Q: What surface does the binder cover on this target, an AsnC/Lrp ligand binding domain-containing transcription regulator from the Asgard group?

A: It covers an exposed stretch of strand and the helical surface beside it, a mix of hydrophobic side chains, charged groups and accessible backbone. All structures and effects here are predictions, with no binding measurements behind them.

Q: The target sequence is: MIKGLMVIKAEAGRWKAVVEELRKLKKIKSISTLAGIYDLLVEIQVNEMEELNEIMLEKIDRIEGIINTNTFIVLKDYK

The starting binder, a nanobody, is: EVQLVESGGGLVEAGGSLRLSCVASGLVVLIHGMAWFRQVPGQEREFVSHIRWYRDSTYYADSVKGRFTISRDNAKNAMYLQMNELKPDDTAVYYCAASNGRIRNPGDASLYNFWGQGTQVTVSS

Structure prediction before any mutation:
């Protein structure tokens, strides 16, 4: 199980449309709105690294209204 | 994390050609796009070209359009810059850069997370 976290900066007034496109993607486990320099936090869980690349590069990258993203691979969760 | 190493710089006469290479290693799955920047001492880094890592989408600064071609070889984790019709104004240290996310404005150097140490290109007249 591979967990990715992605922060998204959306164009002004476009974050709702971005959320609606993200909700169509099955491997996204959560979408959170943020107060800060990014607008959204997305949690992605996949079985293989190639699947994470497909979601990021083929699906999320095609969504209109995104200015920038940054992706992180979770190495360890602490409870 | 991600390490970037440039090569292929050198001294060339005006009108000549050089091919720069950048090889990525480490957590290369984090790379969404790669770019070339260049810098003359005392100036800010200038955007040269950008390529998306898993798509054939390229961008060029106006000053290099038609003369430079960016390309990639994902099997080798490598990016290339073919520089033709070189001019003295192309003299600079060329840096390889990579981002861990989508970038709307590829010319904004602050959006790139990983950088090489640079390779010198000198174009004599």

Where does it sit?

A: Numbering runs sequentially along each chain, without an antibody scheme. The binder's CDR3 lies along the target strand around I67 to T71. CDR1 meets target M49, L57 and I73, and CDR2 faces target L57, D61 and R62. This design is the first baseline.

Q: Give me a call on Y54G in CDR2: keep, cut, or indifferent?

A: Keep; predicted binding improves. The tyrosine rests against target L57, whereas glycine only grazes L57 and E58. Elsewhere, binder L30 gains contact with target F72, and binder R104 with target E11. Removing the ring may let the binder settle more comfortably. This becomes the baseline.

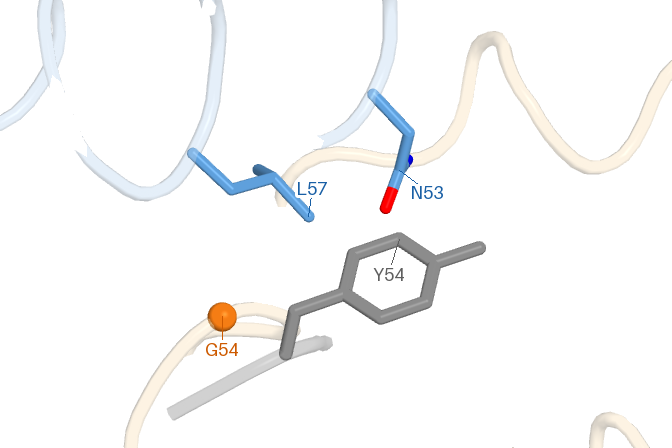
Y54G is shown near target N53 and L57, with the old side chain gray, the new one orange and target residues blue. Throughout, dashed lines are the polar contacts of just the one model drawn; the text goes by what most predictions agree on, which may be fewer bonds.

Q: Say we engineer N105D into CDR3. Gain, loss, or no real change in binding?

A: No real change is predicted. Neither asparagine nor aspartate makes lasting contact with the target, so the added charge presumably has little to act on. The baseline keeps N105.

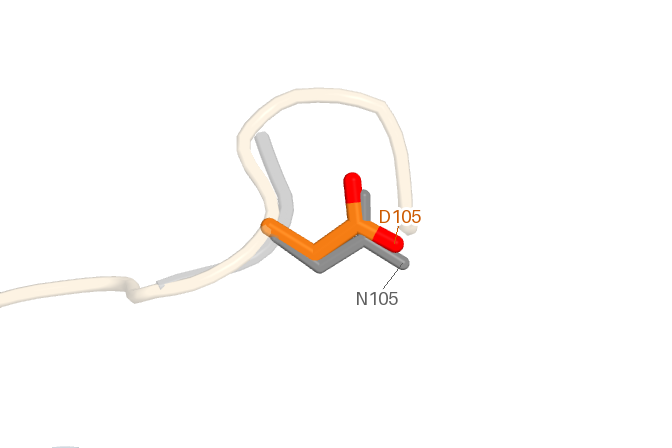
N105D is shown with no target residue close enough to draw.

Q: What does V29A/R102Y, in CDR1 and CDR3, do to binding?

A: It strengthens predicted binding. Alanine gives up valine's packing against target M49 and I73, only brushing the helix. Tyrosine loses arginine's hydrogen bonds to the backbone of target D61 and I63, but lies against D61, I66 and I67 and preserves the backbone pairing with T69. Binder H32 also gains packing and a hydrogen bond at target M56. Neither substitution can take the credit alone, and both enter the baseline.

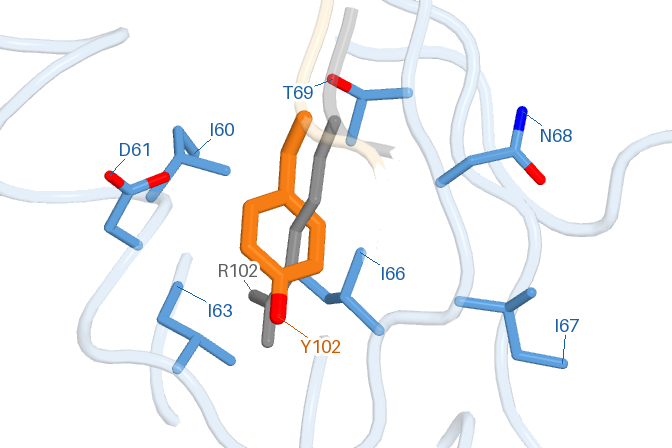
R102Y is shown among target D61, I66, I67 and T69.

Q: Should I expect Y102D to boost binding?

A: No, expect a steep decline; the binder no longer has a reliable predicted placement. Tyrosine covers target D61, I66 and I67. Aspartate is too short to replace that surface and would bring negative charge near D61, which plausibly explains why it fares so differently from tyrosine or arginine. Y102 stays.

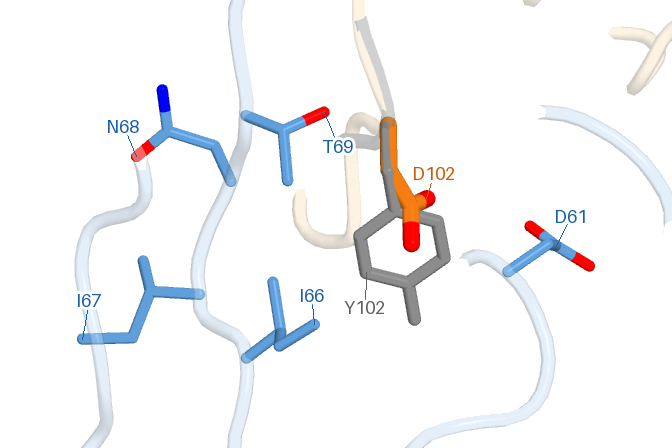
Y102D is shown beside target D61, I66, I67 and T69.

Q: Is binding better after G101R in CDR3, or not?

A: Not. It's predicted to be far worse, with no trustworthy bound arrangement. Glycine lightly touches target T69 and N70, between binder residues that pair with the target's backbone. A long side chain probably cannot fit without disturbing that pairing. G101 stays.

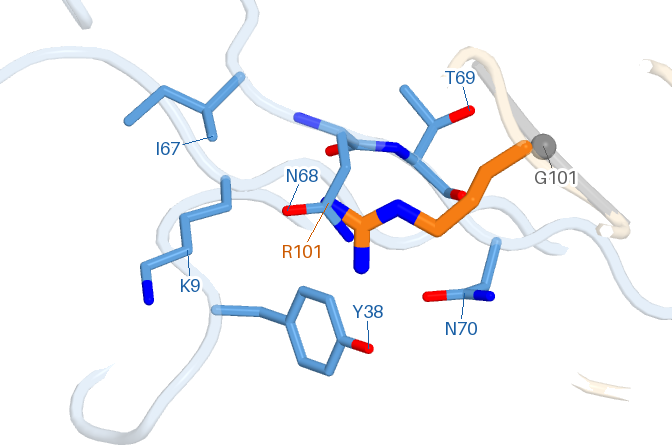
G101R is laid onto the earlier design's pose, near target K9, Y38, T69 and N70.

Q: Would I103S in CDR3 be a gain or a loss for binding to the target?

A: A predicted loss. Both side chains merely skim target I67 and N68, but with serine, binder H32 loses its hydrogen bond to target M56, and binder R55 and Y102 stop packing against target D61. Isoleucine favors an extended backbone and may help hold the loop in shape. It remains in the baseline.

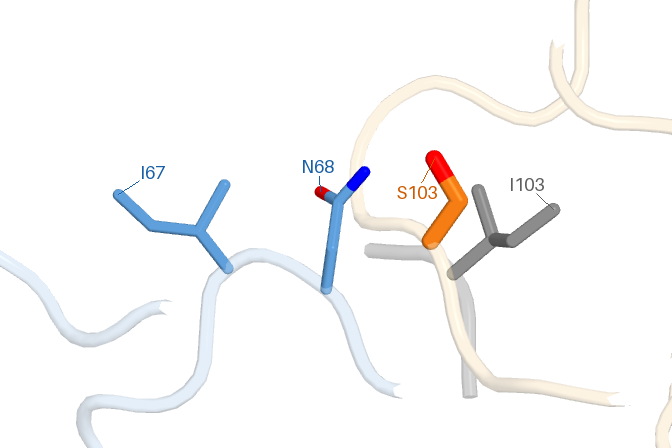
I103S is shown next to target I67 and N68.

Q: Your call on N100G in CDR3: keep, cut, or indifferent?

A: Cut; predicted binding worsens. The asparagine side chain sits against target N70 and hydrogen-bonds to both N70 and the backbone of T71. Glycine retains only the backbone-to-backbone link with T71, suggesting that the side chain contributes in its own right.

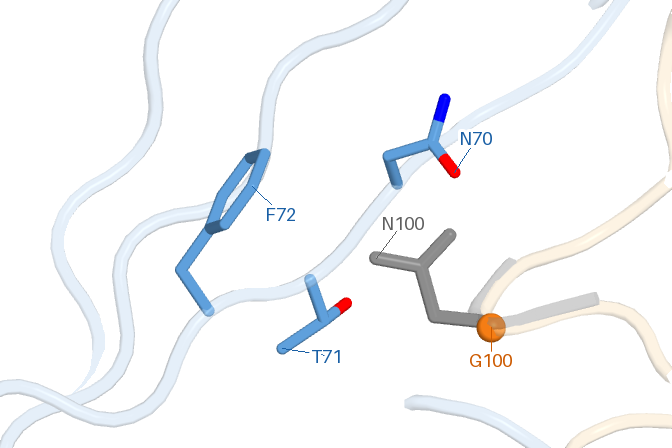
N100G is shown alongside target N70, T71 and F72.

Q: Say we put P106V into CDR3. Gain, loss, or no real change?

A: A predicted gain. Neither residue holds a contact with the target, and binder R55 actually loses its packing and salt bridge with target D61. The contacts don't explain the improvement, though replacing proline could relax the loop. V106 joins the baseline.

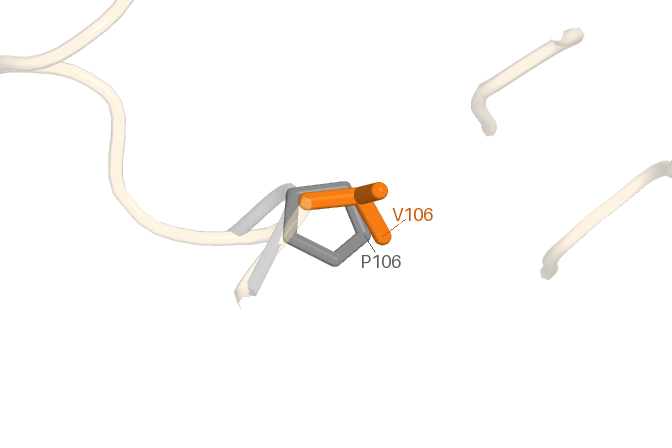
P106V is shown with no target residue within drawing range.

Q: What does R104S in CDR3 do to binding?

A: It weakens binding in the prediction. Arginine forms a salt bridge with target E11 and a hydrogen bond to the backbone of I66. Serine loses these, although it still pairs with and touches I67 and adds a side-chain hydrogen bond to its backbone. Binder Y102 also slips off target I67. Arginine's reach and charge seem to matter, and it stays.

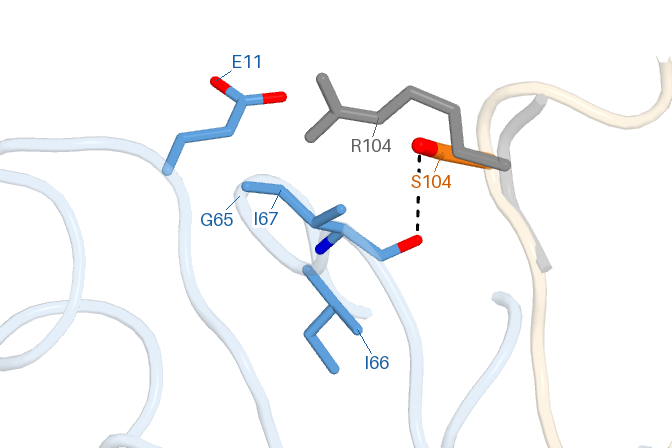
R104S is shown with target E11, G65, I66 and I67.

Q: Should I expect G54D to boost binding?

A: No, expect a decline. Aspartate presses on target L57, which glycine only brushes. Binder R52 gains bonds to target L57 and D61, but hydrogen bonds from binder H32 to target M56 and binder N113 to target N70 disappear. Since tyrosine also trails glycine, a side chain here may nudge the binder out of position. G54 stays.

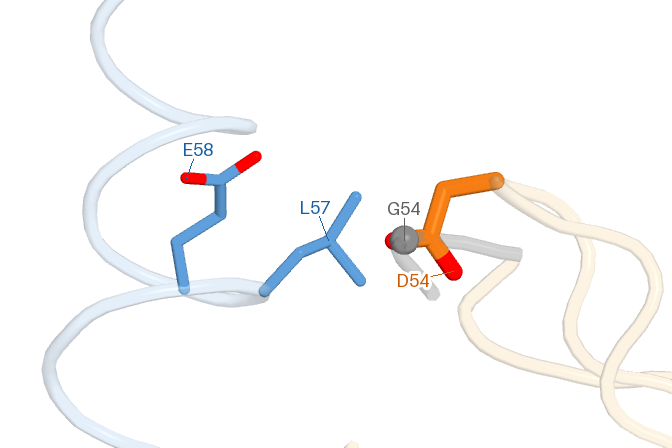
G54D is shown near target L57 and E58.

Q: Is binding better after A29S, or not?

A: Not better; it is essentially unchanged in the prediction. In the current baseline alanine rests against target M49, and serine does the same, with its hydroxyl finding no new partner. A29 is retained.

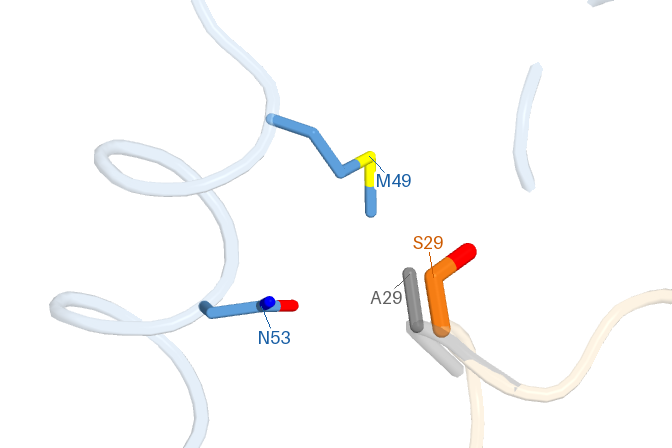
A29S is shown beside target M49 and N53.

Q: Would N100A be a gain or a loss?

A: A predicted loss. Like glycine, alanine preserves the backbone link to target T71 but lacks asparagine's other bonds and its packing against N70. Binder R55 regains its salt bridge with target D61, without rescuing the design. Glycine's flexibility is therefore unlikely to be the whole problem at this position. N100 stays.

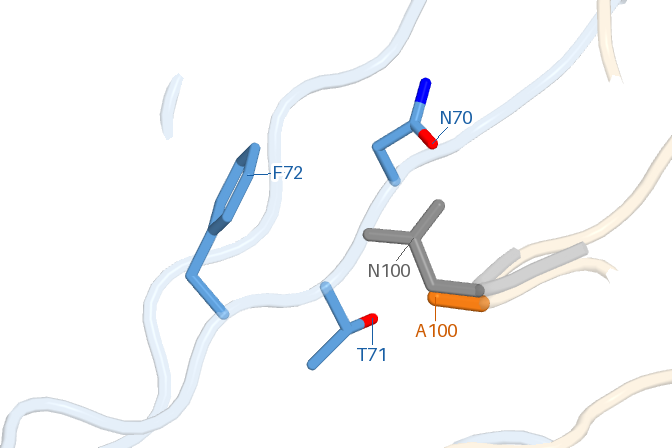
N100A is shown alongside target N70, T71 and F72.

Q: Give me a call on N100T: keep, cut, or indifferent?

A: Cut; modelled binding worsens. Threonine does hydrogen-bond to target N70 and keeps the backbone pairing with T71. It still lacks asparagine's packing against N70 and its side-chain bond to the T71 backbone. Polarity alone appears insufficient, whereas an amide can donate and accept hydrogen bonds through separate atoms, bridging both residues.

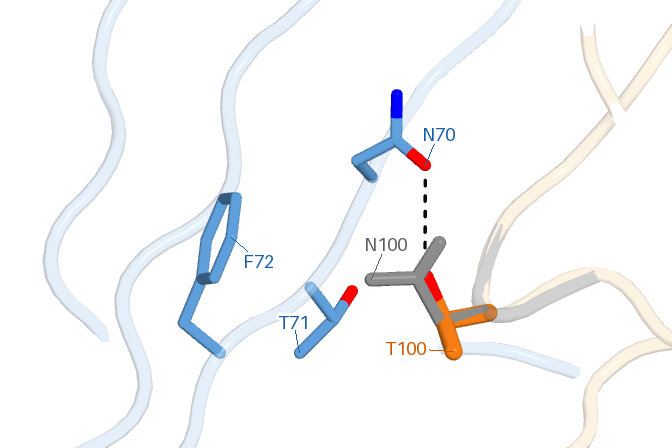
N100T is shown facing target N70, T71 and F72.

Q: Say we engineer G101S/R104Y into the binder. Gain, loss, or no real change?

A: A large predicted loss, leaving the binder's placement uncertain. Serine adds bulk where glycine sits close to target T69 and N70, and tyrosine cannot reproduce arginine's salt bridge with target E11. Either could be responsible, since other substitutions at each position also fare worse. Neither is carried forward.

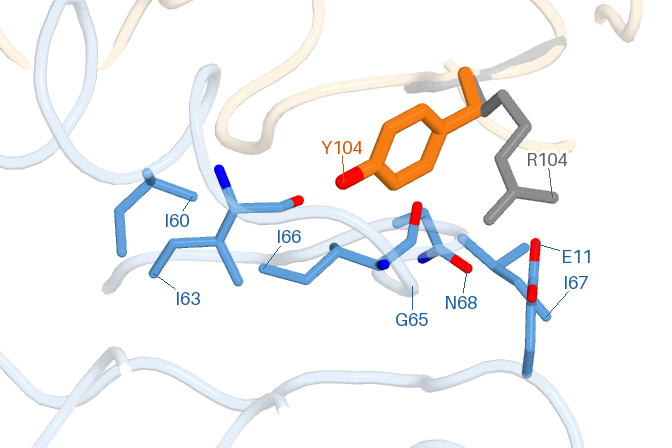
R104Y is laid onto the earlier design's pose, near target E11, I66 and I67.

Q: What does R55G in CDR2 do to binding?

A: It strengthens predicted binding. In the baseline, binder R55 lacks its original salt bridge yet still lies near the positive charge of target R62. Glycine just skims E58 and R62, probably relieving repulsion. Binder A29 gains a backbone hydrogen bond to target N53 and binder Y102 settles against target T69, while binder H32 loses its bond to target M56. This is the new baseline.

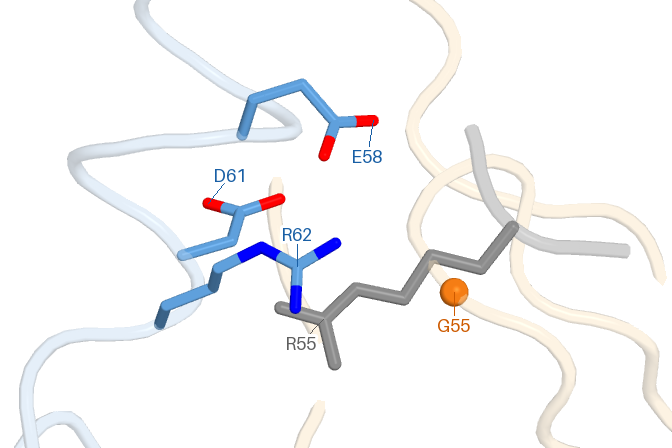
R55G is shown near target E58, D61 and R62.

Q: Should I expect L30Q in CDR1 to boost binding?

A: No, expect a large decline. Leucine nestles against target T71 and I73, while glutamine makes only glancing contact with them and M56. Binder H32 recovers its bond to target M56, but binder A29 and N113 lose theirs to target N53 and N70. A polar amide seems a poor match for this largely hydrophobic patch. L30 stays.

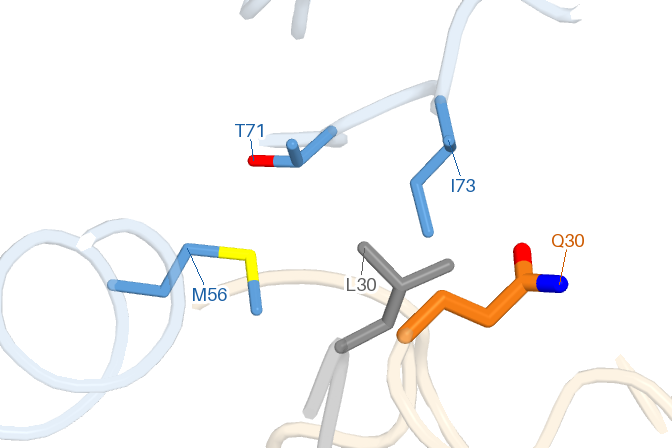
L30Q is shown against target M56, T71 and I73.

Q: Is binding better after A29Y, or not?

A: Not better; predicted binding holds about level. Tyrosine keeps alanine's contact with target M49 and backbone bond to N53, and adds packing against N53 and a hydrogen bond to E50. Binder H32 and N100 gain bonds to target T71, but binder Y102 loses its packing against target T69 and binder N113 its bond to target N70. These shifts may cancel out. The baseline keeps A29.

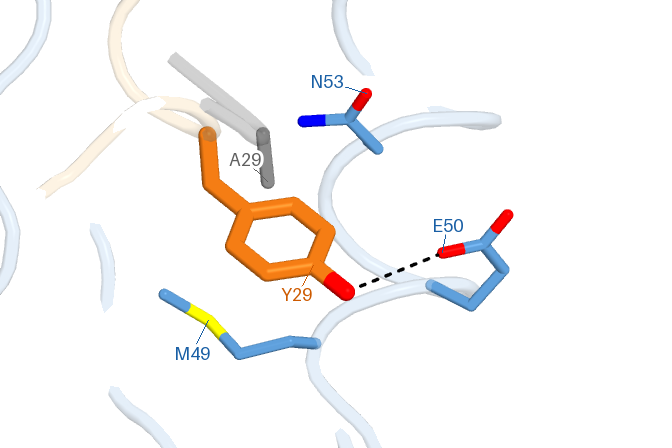
A29Y is shown with target M49, E50 and N53.

Q: Would L30S/R104N be a gain or a loss for binding?

A: A large predicted loss. Serine abandons target I73 and scarcely reaches T71. Asparagine stays paired with target I67 but loses arginine's bonds to E11 and I66. Binder A29, H32 and Y102 also lose contacts, with target N53, D61 and I67 respectively. Both substitutions plausibly contribute, though their shares can't be separated, and neither is kept.

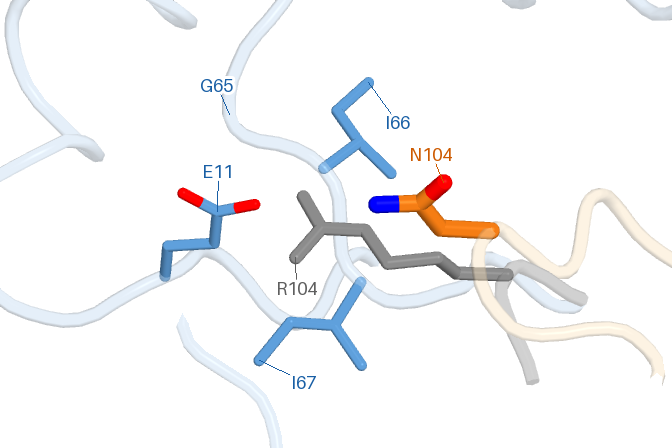
R104N is shown near target E11, G65, I66 and I67.

Q: Which design comes out best overall?

A: The one carrying V29A/Y54G/R55G/R102Y/P106V. It is predicted to bind far better than the starting nanobody, and its interface is modelled with confidence.

Its sequence is: EVQLVESGGGLVEAGGSLRLSCVASGLVALIHGMAWFRQVPGQEREFVSHIRWGGDSTYYADSVKGRFTISRDNAKNAMYLQMNELKPDDTAVYYCAASNGYIRNVGDASLYNFWGQGTQVTVSS

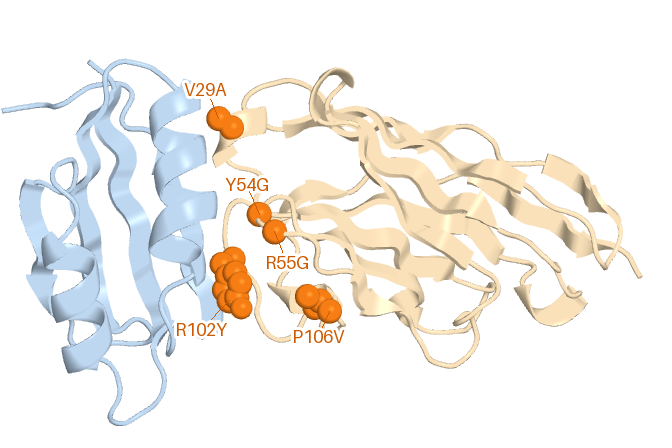
The whole final complex is shown with the target pale blue, the binder pale orange and side chains that differ from the start as orange spheres.

Q: What does this target want from a binder?

A: The predictions favor a CDR3 that pairs its backbone with target I67, T69 and T71. Along that stretch, they favor asparagine at binder 100 to bridge target N70 and T71, glycine at 101, and a large side chain such as tyrosine at 102 to cover target D61, I66 and I67. Isoleucine at 103 and valine at 106 seem to help indirectly, while arginine at 104 reaches target E11.

In CDR1, they favor hydrophobic leucine at binder 30 against target T71 and I73, while position 29 accepts alanine, serine or tyrosine about equally. In CDR2, they favor glycine at 54 and 55, with binder H32 and W53 covering target L57.

They argue against bulk at binder 101, aspartate at 102, a shorter side chain at 100 or 104, a polar one at 30, tyrosine or aspartate at 54, and an unpaired positive charge facing target R62.